Scientist: The target is the PpiC domain of the chaperone SurA from Aromatoleum aromaticum, and the site is a helix face with a neighbouring strand.

The target sequence is: GEEFELAHILIRVPEAATQQQMAGLVARAETAKQRLNSGDDFARVAASYSDAPDAMNGGALGWRSRDRLPPLFAEAVRELSPGSVSPVLRSSAGLHIVKLLD

The binder is a nanobody, numbered sequentially rather than by an antibody scheme, and starts as: QLQLVESGGGLVQAGGSLRLSCTASGRIDLMGWFRQGPGKEREFVALIVWSGGSTYYADSVKGRFTISRDNAKNTLYLQMNSLKSEDTAVYYCAAINSYRDGGIVYFYWGKGTRVTVSS

Structure prediction before any mutation:
């Protein structure tokens, strides 16, 4: 099947986050995306912003088949070209930005 | 059905000031301003929590732009001072549904208002 090389950033959203907490986290996610769009290195931004364990490895997820991706990421990746980053995505775990590496 | 209508855009010289307004047709918890410059992706400018008034700004506008709201008029404002050519963009009012799961963060968008900063 089709495989994707991906990296991601997770900004964790607490269960029952207040409107104020959510606003701050949305602003943080949008700031991370702006840094990426201005040319900053994804690995540096992930190290600074991501709450996921893979932040220590620049957000790298490695190669994944479509079947091994959460549906949210699989849908987002369909609309990306290599080197591009997704819009800010929302799951129960938090706010996500995904980059298609190859 | 939430509707957002921006106004106040125009042509202004560098160093000048401009105030944008956005009137909303309904209840709003999180609102903000985004902008899209020529050849660029839409980017975050400022965000306000309606009930408490807490504000957040992009670094590029901090100290120059002020987001505020008038609860009685259901209107969001962006006061833009010390304008630079880099601020040239279509400015969009947005309302954010922070409770939606499983997708793109759900935004209600206005049609936008154009701001041109001339040198």
């Amino acid at each position: 099947g089709e495989e994707f090389e991906l990296a991601h950033i997770l900004i964790r959203v607490p269960e029952a986050a207040t409107q104020q907490q959510m606003a701050g986290l949305v602003a943080r996610a949008e700031t991370a995306k702006q840094r990426l769009n201005s040319g900053d290195d994804f690995a540096r931004v992930a190290a600074s912003y991501s709450d996921a364990p893979d932040a220590m490895n620049g957000g790298a997820l490695g190669w994944r088949s479509r079947d091994r991706l959460p549906p949210l990421f699989a849908e987002a990746v369909r609309e990306l070209s290599p080197g591009s980053v997704s819009p800010v995505l929302r799951s129960s775990a938090g706010l996500h930005i995904v980059k298609l590496l190859d | 059905q939430l509707q957002l209508v921006e106004s106040g855009g125009g042509l202004v010289q560098a160093g000048g000031s401009l105030r944008l307004s956005c009137t909303a047709s309904g209840r709003i918890d999180l609102m903000g301003w985004f902008r899209q410059g020529p050849g660029k992706e839409r980017e975050f400018v400022a965000l306000i929590v309606w009930s408490g008034g807490s504000t957040y700004y992009a670094d590029s506008v901090k100290g120059r732009f002020t987001i505020s709201r008038d609860n009685a008029k259901n209107t969001l404002y962006l006061q833009m001072n010390s304008l630079k050519s880099e601020d040239t963009a279509v400015y969009y009012c947005a309302a954010i549904n922070s409770y939606r799961d499983g997708g793109i963060v759900y935004f209600y968008w206005g049609k936008g208002t154009r701001v041109t900063v001339s040198s």

How do the two meet?

Colleague: Every structure and binding outcome here is computed, with nothing measured. Binder F34, F44, L47 and Y56 lie against the helix, while binder G102, G103 and V105 form backbone hydrogen bonds with target R90 and V88 on the strand. Each candidate is compared with the template, the best design so far.

Scientist: Does Y56R+G103A favour or disfavour binding?

Colleague: It is predicted to disfavour binding. Binder Y56 covers target A23, G24 and A27 and hydrogen-bonds to the Q20 backbone, while binder G103 pairs with target R90. The candidate cannot be placed reliably, so its contacts offer no explanation.

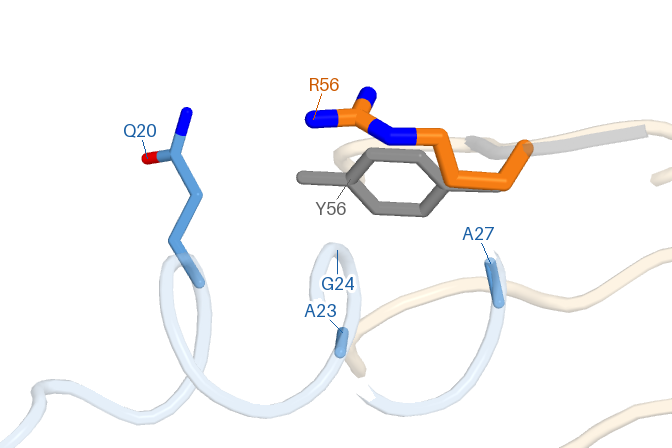
Y56R is overlaid on the earlier pose, with the old side chain gray, the new one orange and target Q20, A23, G24 and A27 blue. These views use one predicted model apiece and draw its polar contacts as dashes; the text counts only contacts that most of the models share.

Scientist: Would you expect G102P to destabilise the complex?

Colleague: No, the complex is likely stabilised, and this becomes the template. Proline gives up glycine's backbone bond to target R90, but the binder shifts, bringing its L30, R42 and Y99 against target V26, Q34 and M22 while releasing some other helix contacts. A stiffer loop may repay the lost bond.

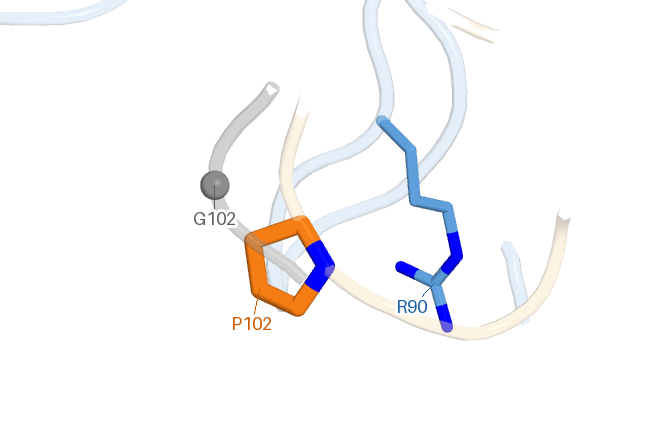
G102P is shown beside target R90.

Scientist: Does S51R+Y56L improve binding?

Colleague: Yes, in the prediction, and both mutations join the template. Binder residue 51 only grazes target Q19 before and after. Tyrosine rests on target G24, whereas leucine just brushes A23 and G24. These contacts don't explain the gain.

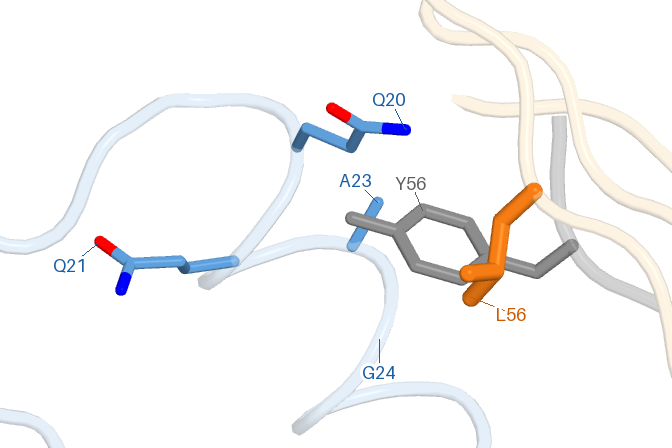
Y56L is shown with target Q20, Q21, A23 and G24.

Scientist: True or false: I104Y+V105W would boost affinity.

Colleague: False; predicted affinity goes down. Binder residue 104 leaves target P87 for L72, A76 and L89. Tryptophan keeps the backbone bond to target V88 and also reaches M22, V26 and R90. The rings touch more, but may fit the strand pairing less comfortably.

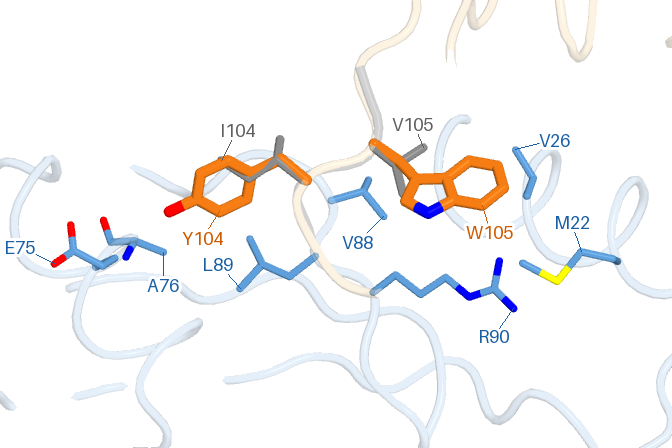
I104Y+V105W is shown with target M22, V26, A76, V88, L89 and R90.

Scientist: Is D29A favourable or unfavourable for binding?

Colleague: Neither, as modelled, so the template stands. Neither aspartate nor alanine keeps a lasting contact with the target, suggesting that this charge matters little.

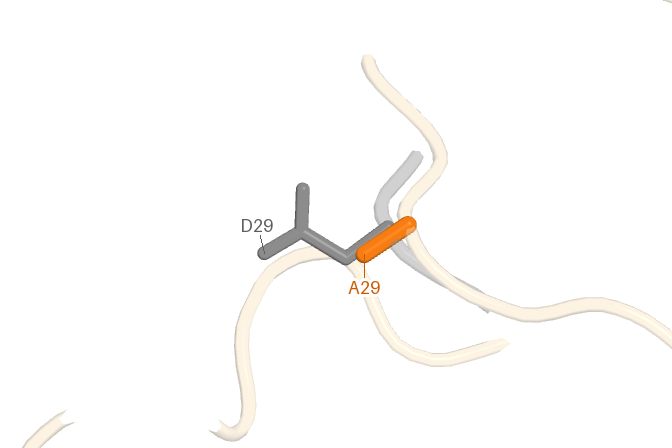
D29A is shown with no target residue near enough to draw.

Scientist: Should I96F+R100Y destabilise the complex?

Colleague: Yes, it is likely destabilised. Isoleucine only skims target V26, while phenylalanine presses on V26 and E30, and binder F34 loses its own E30 contact. Binder residue 100 stays marginal to target R90. The ring at 96 may crowd its neighbours, though the mutations aren't separated.

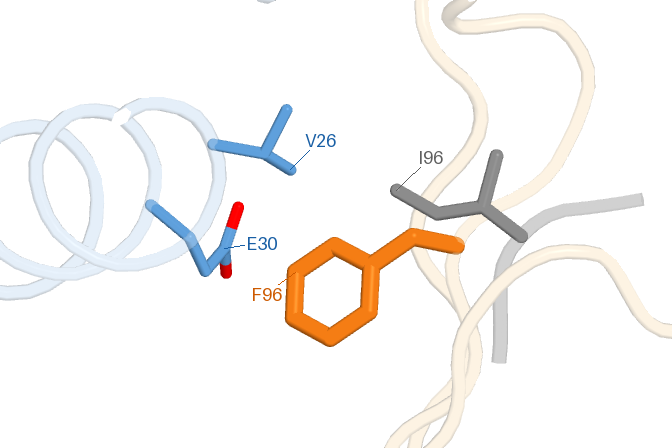
I96F is shown with target V26 and E30.

Scientist: Does F107R improve binding?

Colleague: No, it's predicted to be roughly neutral, and the template keeps F107. Arginine abandons the ring's contacts with target V26 and E30, but the binder resettles, its F44, V49 and L56 meeting target E30, A23 and A27. That may compensate, even though binder E41 loses a salt bridge to target R35.

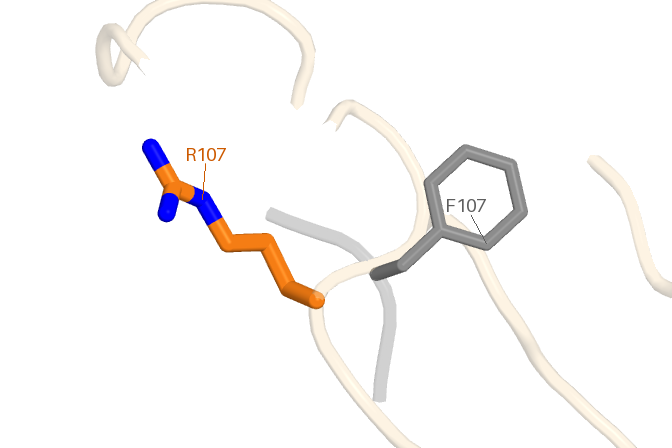
F107R is shown with the old binder overlaid on the new pose and no target residue in drawing range.

Scientist: True or false: L56F would raise affinity.

Colleague: False; computed affinity falls. Where leucine lightly meets target A23 and G24, phenylalanine lies against both and A27, and binder E41 loses its bridge to target R35. These small helix residues form a flat surface, where a rigid ring may seat the binder less well.

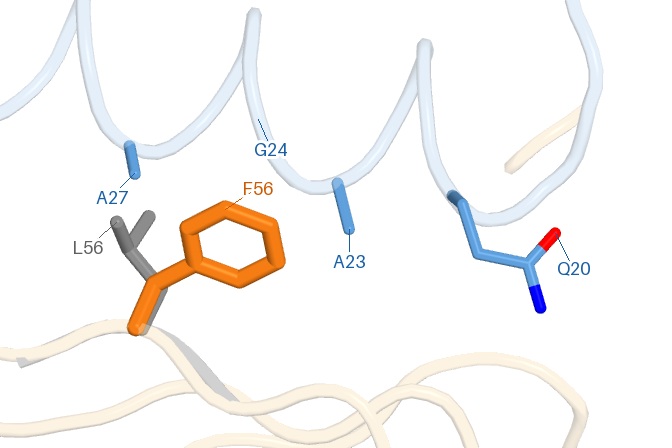
L56F is shown with target Q20, A23, G24 and A27, the old binder overlaid on the new pose.

Scientist: Does G103V favour or disfavour binding?

Colleague: It is predicted to do neither, so glycine stays. Valine preserves the backbone bond to target R90 and adds a hydrophobic contact with L72. However, binder L30 and Y99 come away from the helix, which may cancel the benefit.

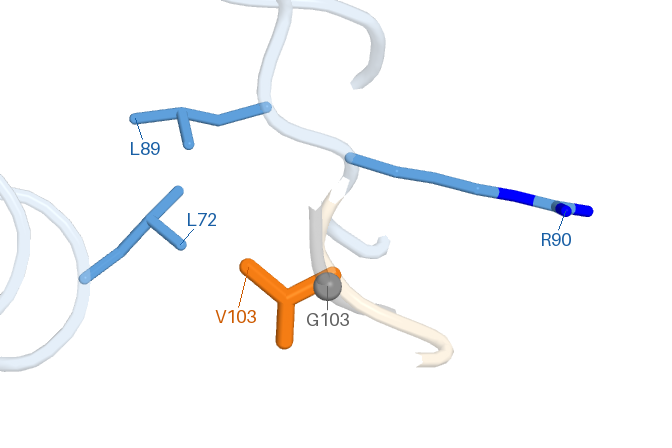
G103V is shown with target L72, L89 and R90.

Scientist: Would you expect I96Y to destabilise the complex?

Colleague: Yes, that is the expected result. Tyrosine loses even isoleucine's faint touch on target V26, and binder Y99 leaves target M22 and V26. Both aromatic substitutions suggest that binder position 96 has little use for a ring.

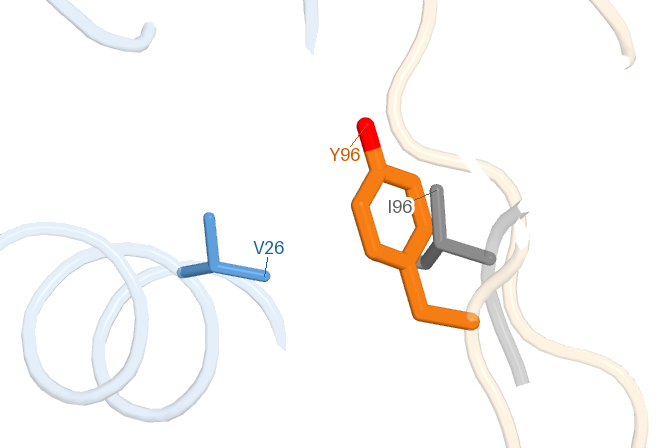
I96Y is shown near target V26.

Scientist: Does D29A+Y99I improve binding?

Colleague: Yes, predicted binding improves, making this the template. Binder residue 29 still has no lasting contact, and isoleucine sits more lightly than tyrosine on target M22 and V26. Binder D101 now forms a salt bridge with target R90 and a hydrogen bond to the S92 backbone. Since D29A alone is neutral, Y99I probably drives the gain, perhaps by letting the loop settle against the strand.

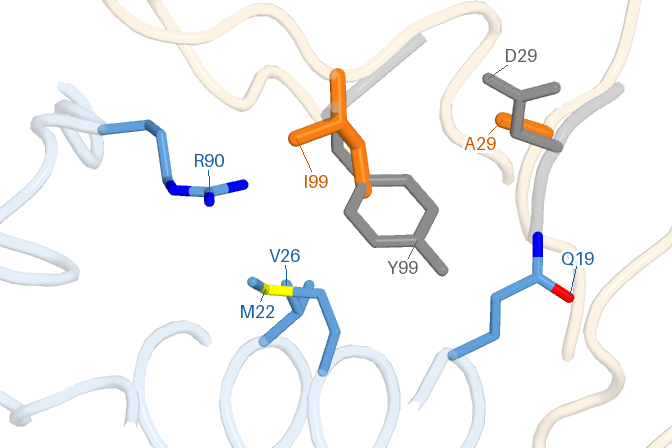
D29A+Y99I is shown with target Q19, M22, V26 and R90.

Scientist: True or false: R100E+D101Y would boost affinity.

Colleague: False; modelled affinity drops. Binder residue 100 hardly reaches target R90 either way. Tyrosine lies along target R90, S91 and S92 but lacks aspartate's salt bridge and hydrogen bond. Those losses, the added bulk or the charge reversal next door could be responsible.

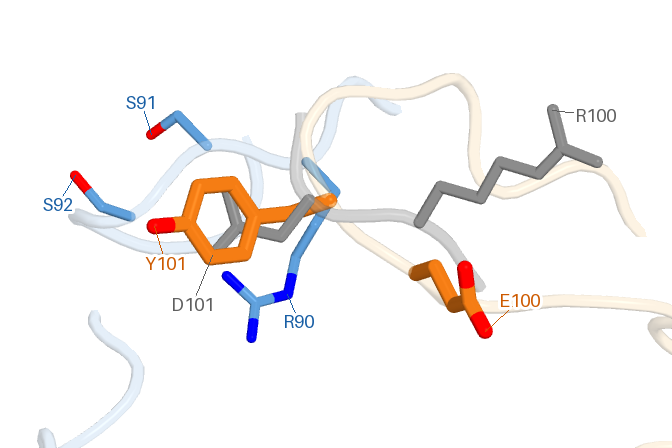
R100E+D101Y is shown with target R90, S91 and S92.

Scientist: How does G103Q bear on binding?

Colleague: It is expected to disfavour it. The backbone bond to target R90 survives, but glutamine adds no contact. Binder D101 loses its salt bridge and binder V105 leaves target V26, so the side chain may disturb the loop for no return.

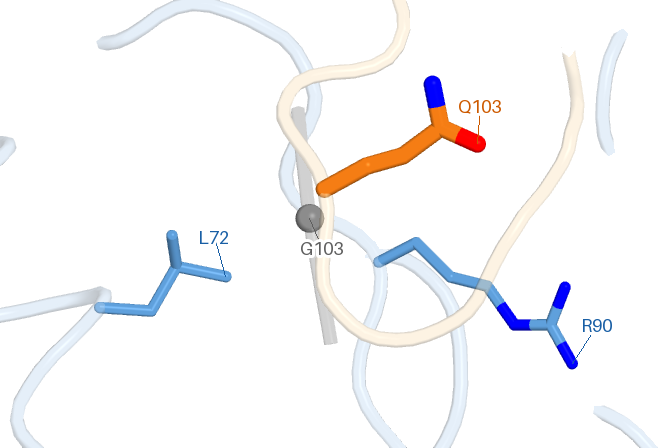
G103Q is shown with target L72 and R90.

Scientist: Would L47Y+I104H destabilise the complex?

Colleague: Yes, the predicted destabilisation is large. Leucine rests on target A23, whereas tyrosine spreads over A23, G24 and A27 and hydrogen-bonds to the helix backbone. Histidine trades isoleucine's contact with target P87 for L89. Both spots may prefer aliphatic side chains, but either mutation could carry the cost.

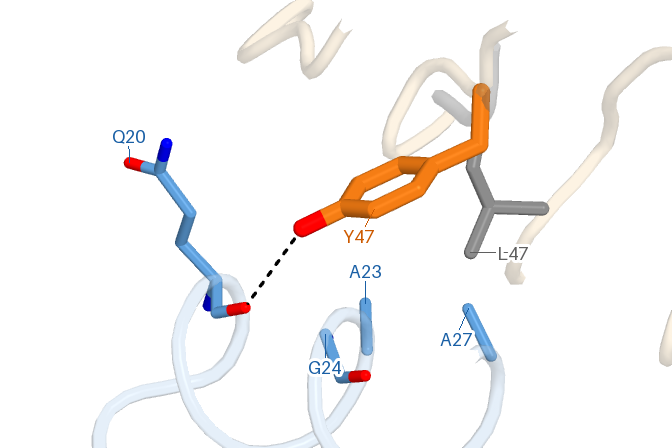
L47Y is shown with target Q20, A23, G24 and A27.

Scientist: Does V49L+G103R improve binding?

Colleague: No, it makes predicted binding worse. Leucine keeps valine's contact with target Q19 and adds A23. Arginine retains the backbone bond, reaches target L72 and forms a salt bridge with E75. Meanwhile binder D101 loses its bridge to target R90 and binder L30 leaves target V26, apparently a poor exchange.

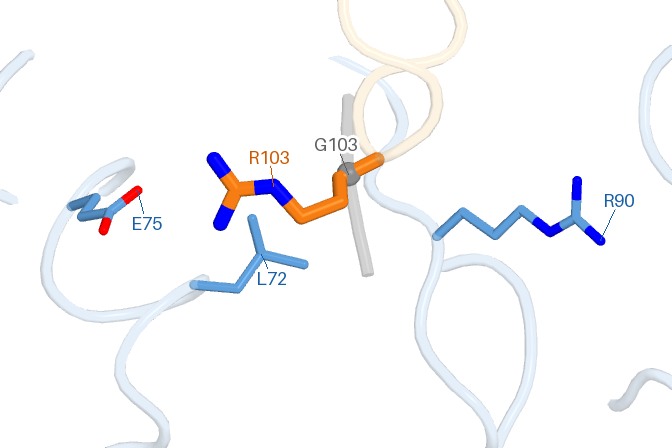
G103R is shown with target L72, E75 and R90.

Scientist: True or false: D101G+G103R would increase affinity.

Colleague: False; computed affinity falls steeply. Arginine again reaches target L72 and E75, but glycine surrenders aspartate's hold on target R90, S91 and S92, and may loosen the loop. In neither candidate does the bridge to target E75 bring a net gain.

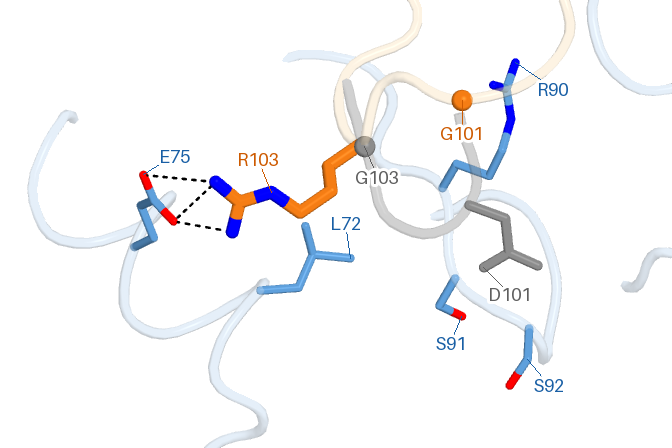
D101G+G103R is shown with target L72, E75, R90, S91 and S92.

Scientist: Does R100Q+G103F favour or disfavour binding?

Colleague: It disfavours binding in the prediction. Glutamine loses arginine's glancing contact with target R90. Phenylalanine keeps the backbone bond and meets target L72, but binder D101 lets go of target R90 and S92. Bulk at binder position 103 again seems to unsettle the loop, though R100Q may contribute.

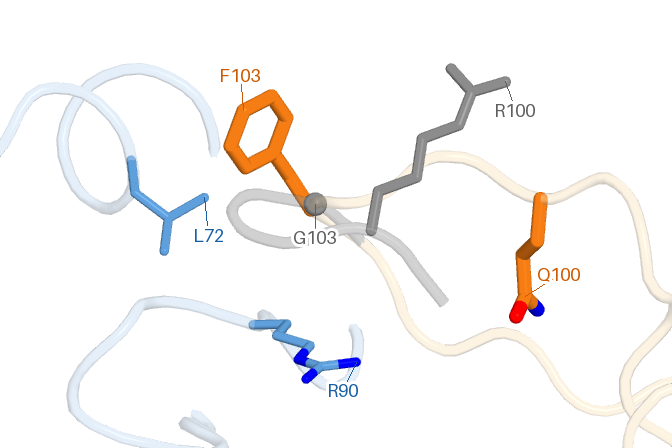
R100Q+G103F is shown with target L72 and R90.

Scientist: Would you expect L47I+D101S to destabilise the complex?

Colleague: No, stability likely stays the same, and the template is unchanged. Isoleucine covers target A23 as leucine does. Serine still touches target R90, without the salt bridge or the bond to S92. Unless L47I compensates, that bridge is dispensable, so its loss alone may not explain the earlier setbacks.

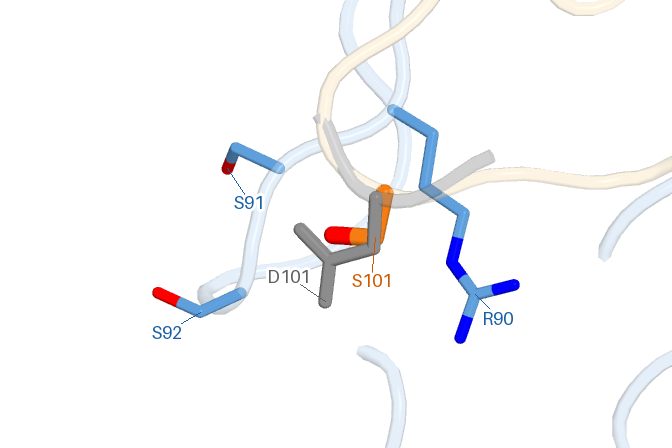
D101S is shown with target R90, S91 and S92.

Scientist: Which design comes out best overall?

Colleague: The one carrying D29A+S51R+Y56L+Y99I+G102P, which is predicted to bind far better than the start and has a confidently modelled interface.

Its sequence is: QLQLVESGGGLVQAGGSLRLSCTASGRIALMGWFRQGPGKEREFVALIVWRGGSTLYADSVKGRFTISRDNAKNTLYLQMNSLKSEDTAVYYCAAINSIRDPGIVYFYWGKGTRVTVSS

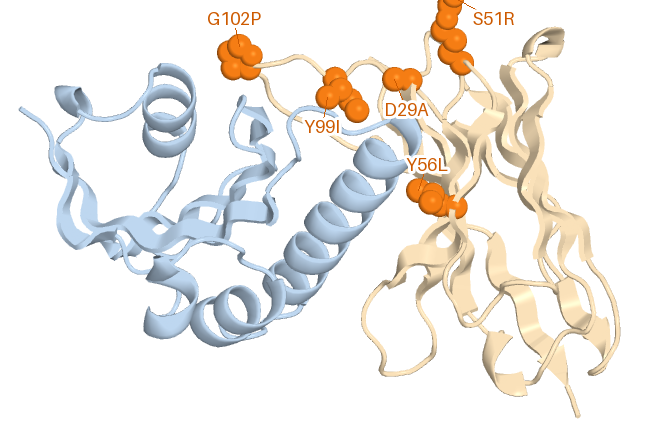
The final complex is shown with the target pale blue, the binder pale orange and the side chains that differ from the start as orange spheres.

Scientist: What does this target want from a binder?

Colleague: Along the strand, the predictions favour backbone pairing, from binder G103 to target R90 and from binder V105 to target V88, with binder I104 against target P87. That loop does best with proline at 102, probably isoleucine over tyrosine at 99, and a small polar residue at 101, where aspartate complements target R90 and serine appears tolerable. Binder position 103 suits glycine, with valine neutral on an earlier template.

On the helix, they favour modest aliphatic side chains at binder positions 30, 47, 49 and 56, facing target Q19, A23, G24 and V26. Binder F34, F44, F107 and W109 cover target V26, A27 and E30, although F107 is replaceable, and binder E41 pairs with target R35.

They argue against long or bulky side chains at binder position 103 and rings at 56 or 96. Rings at 47, 101, 104 and 105 also look unpromising, though that evidence comes only from paired mutations. On this surface, a larger side chain often touches more of the target while predicted binding gets worse.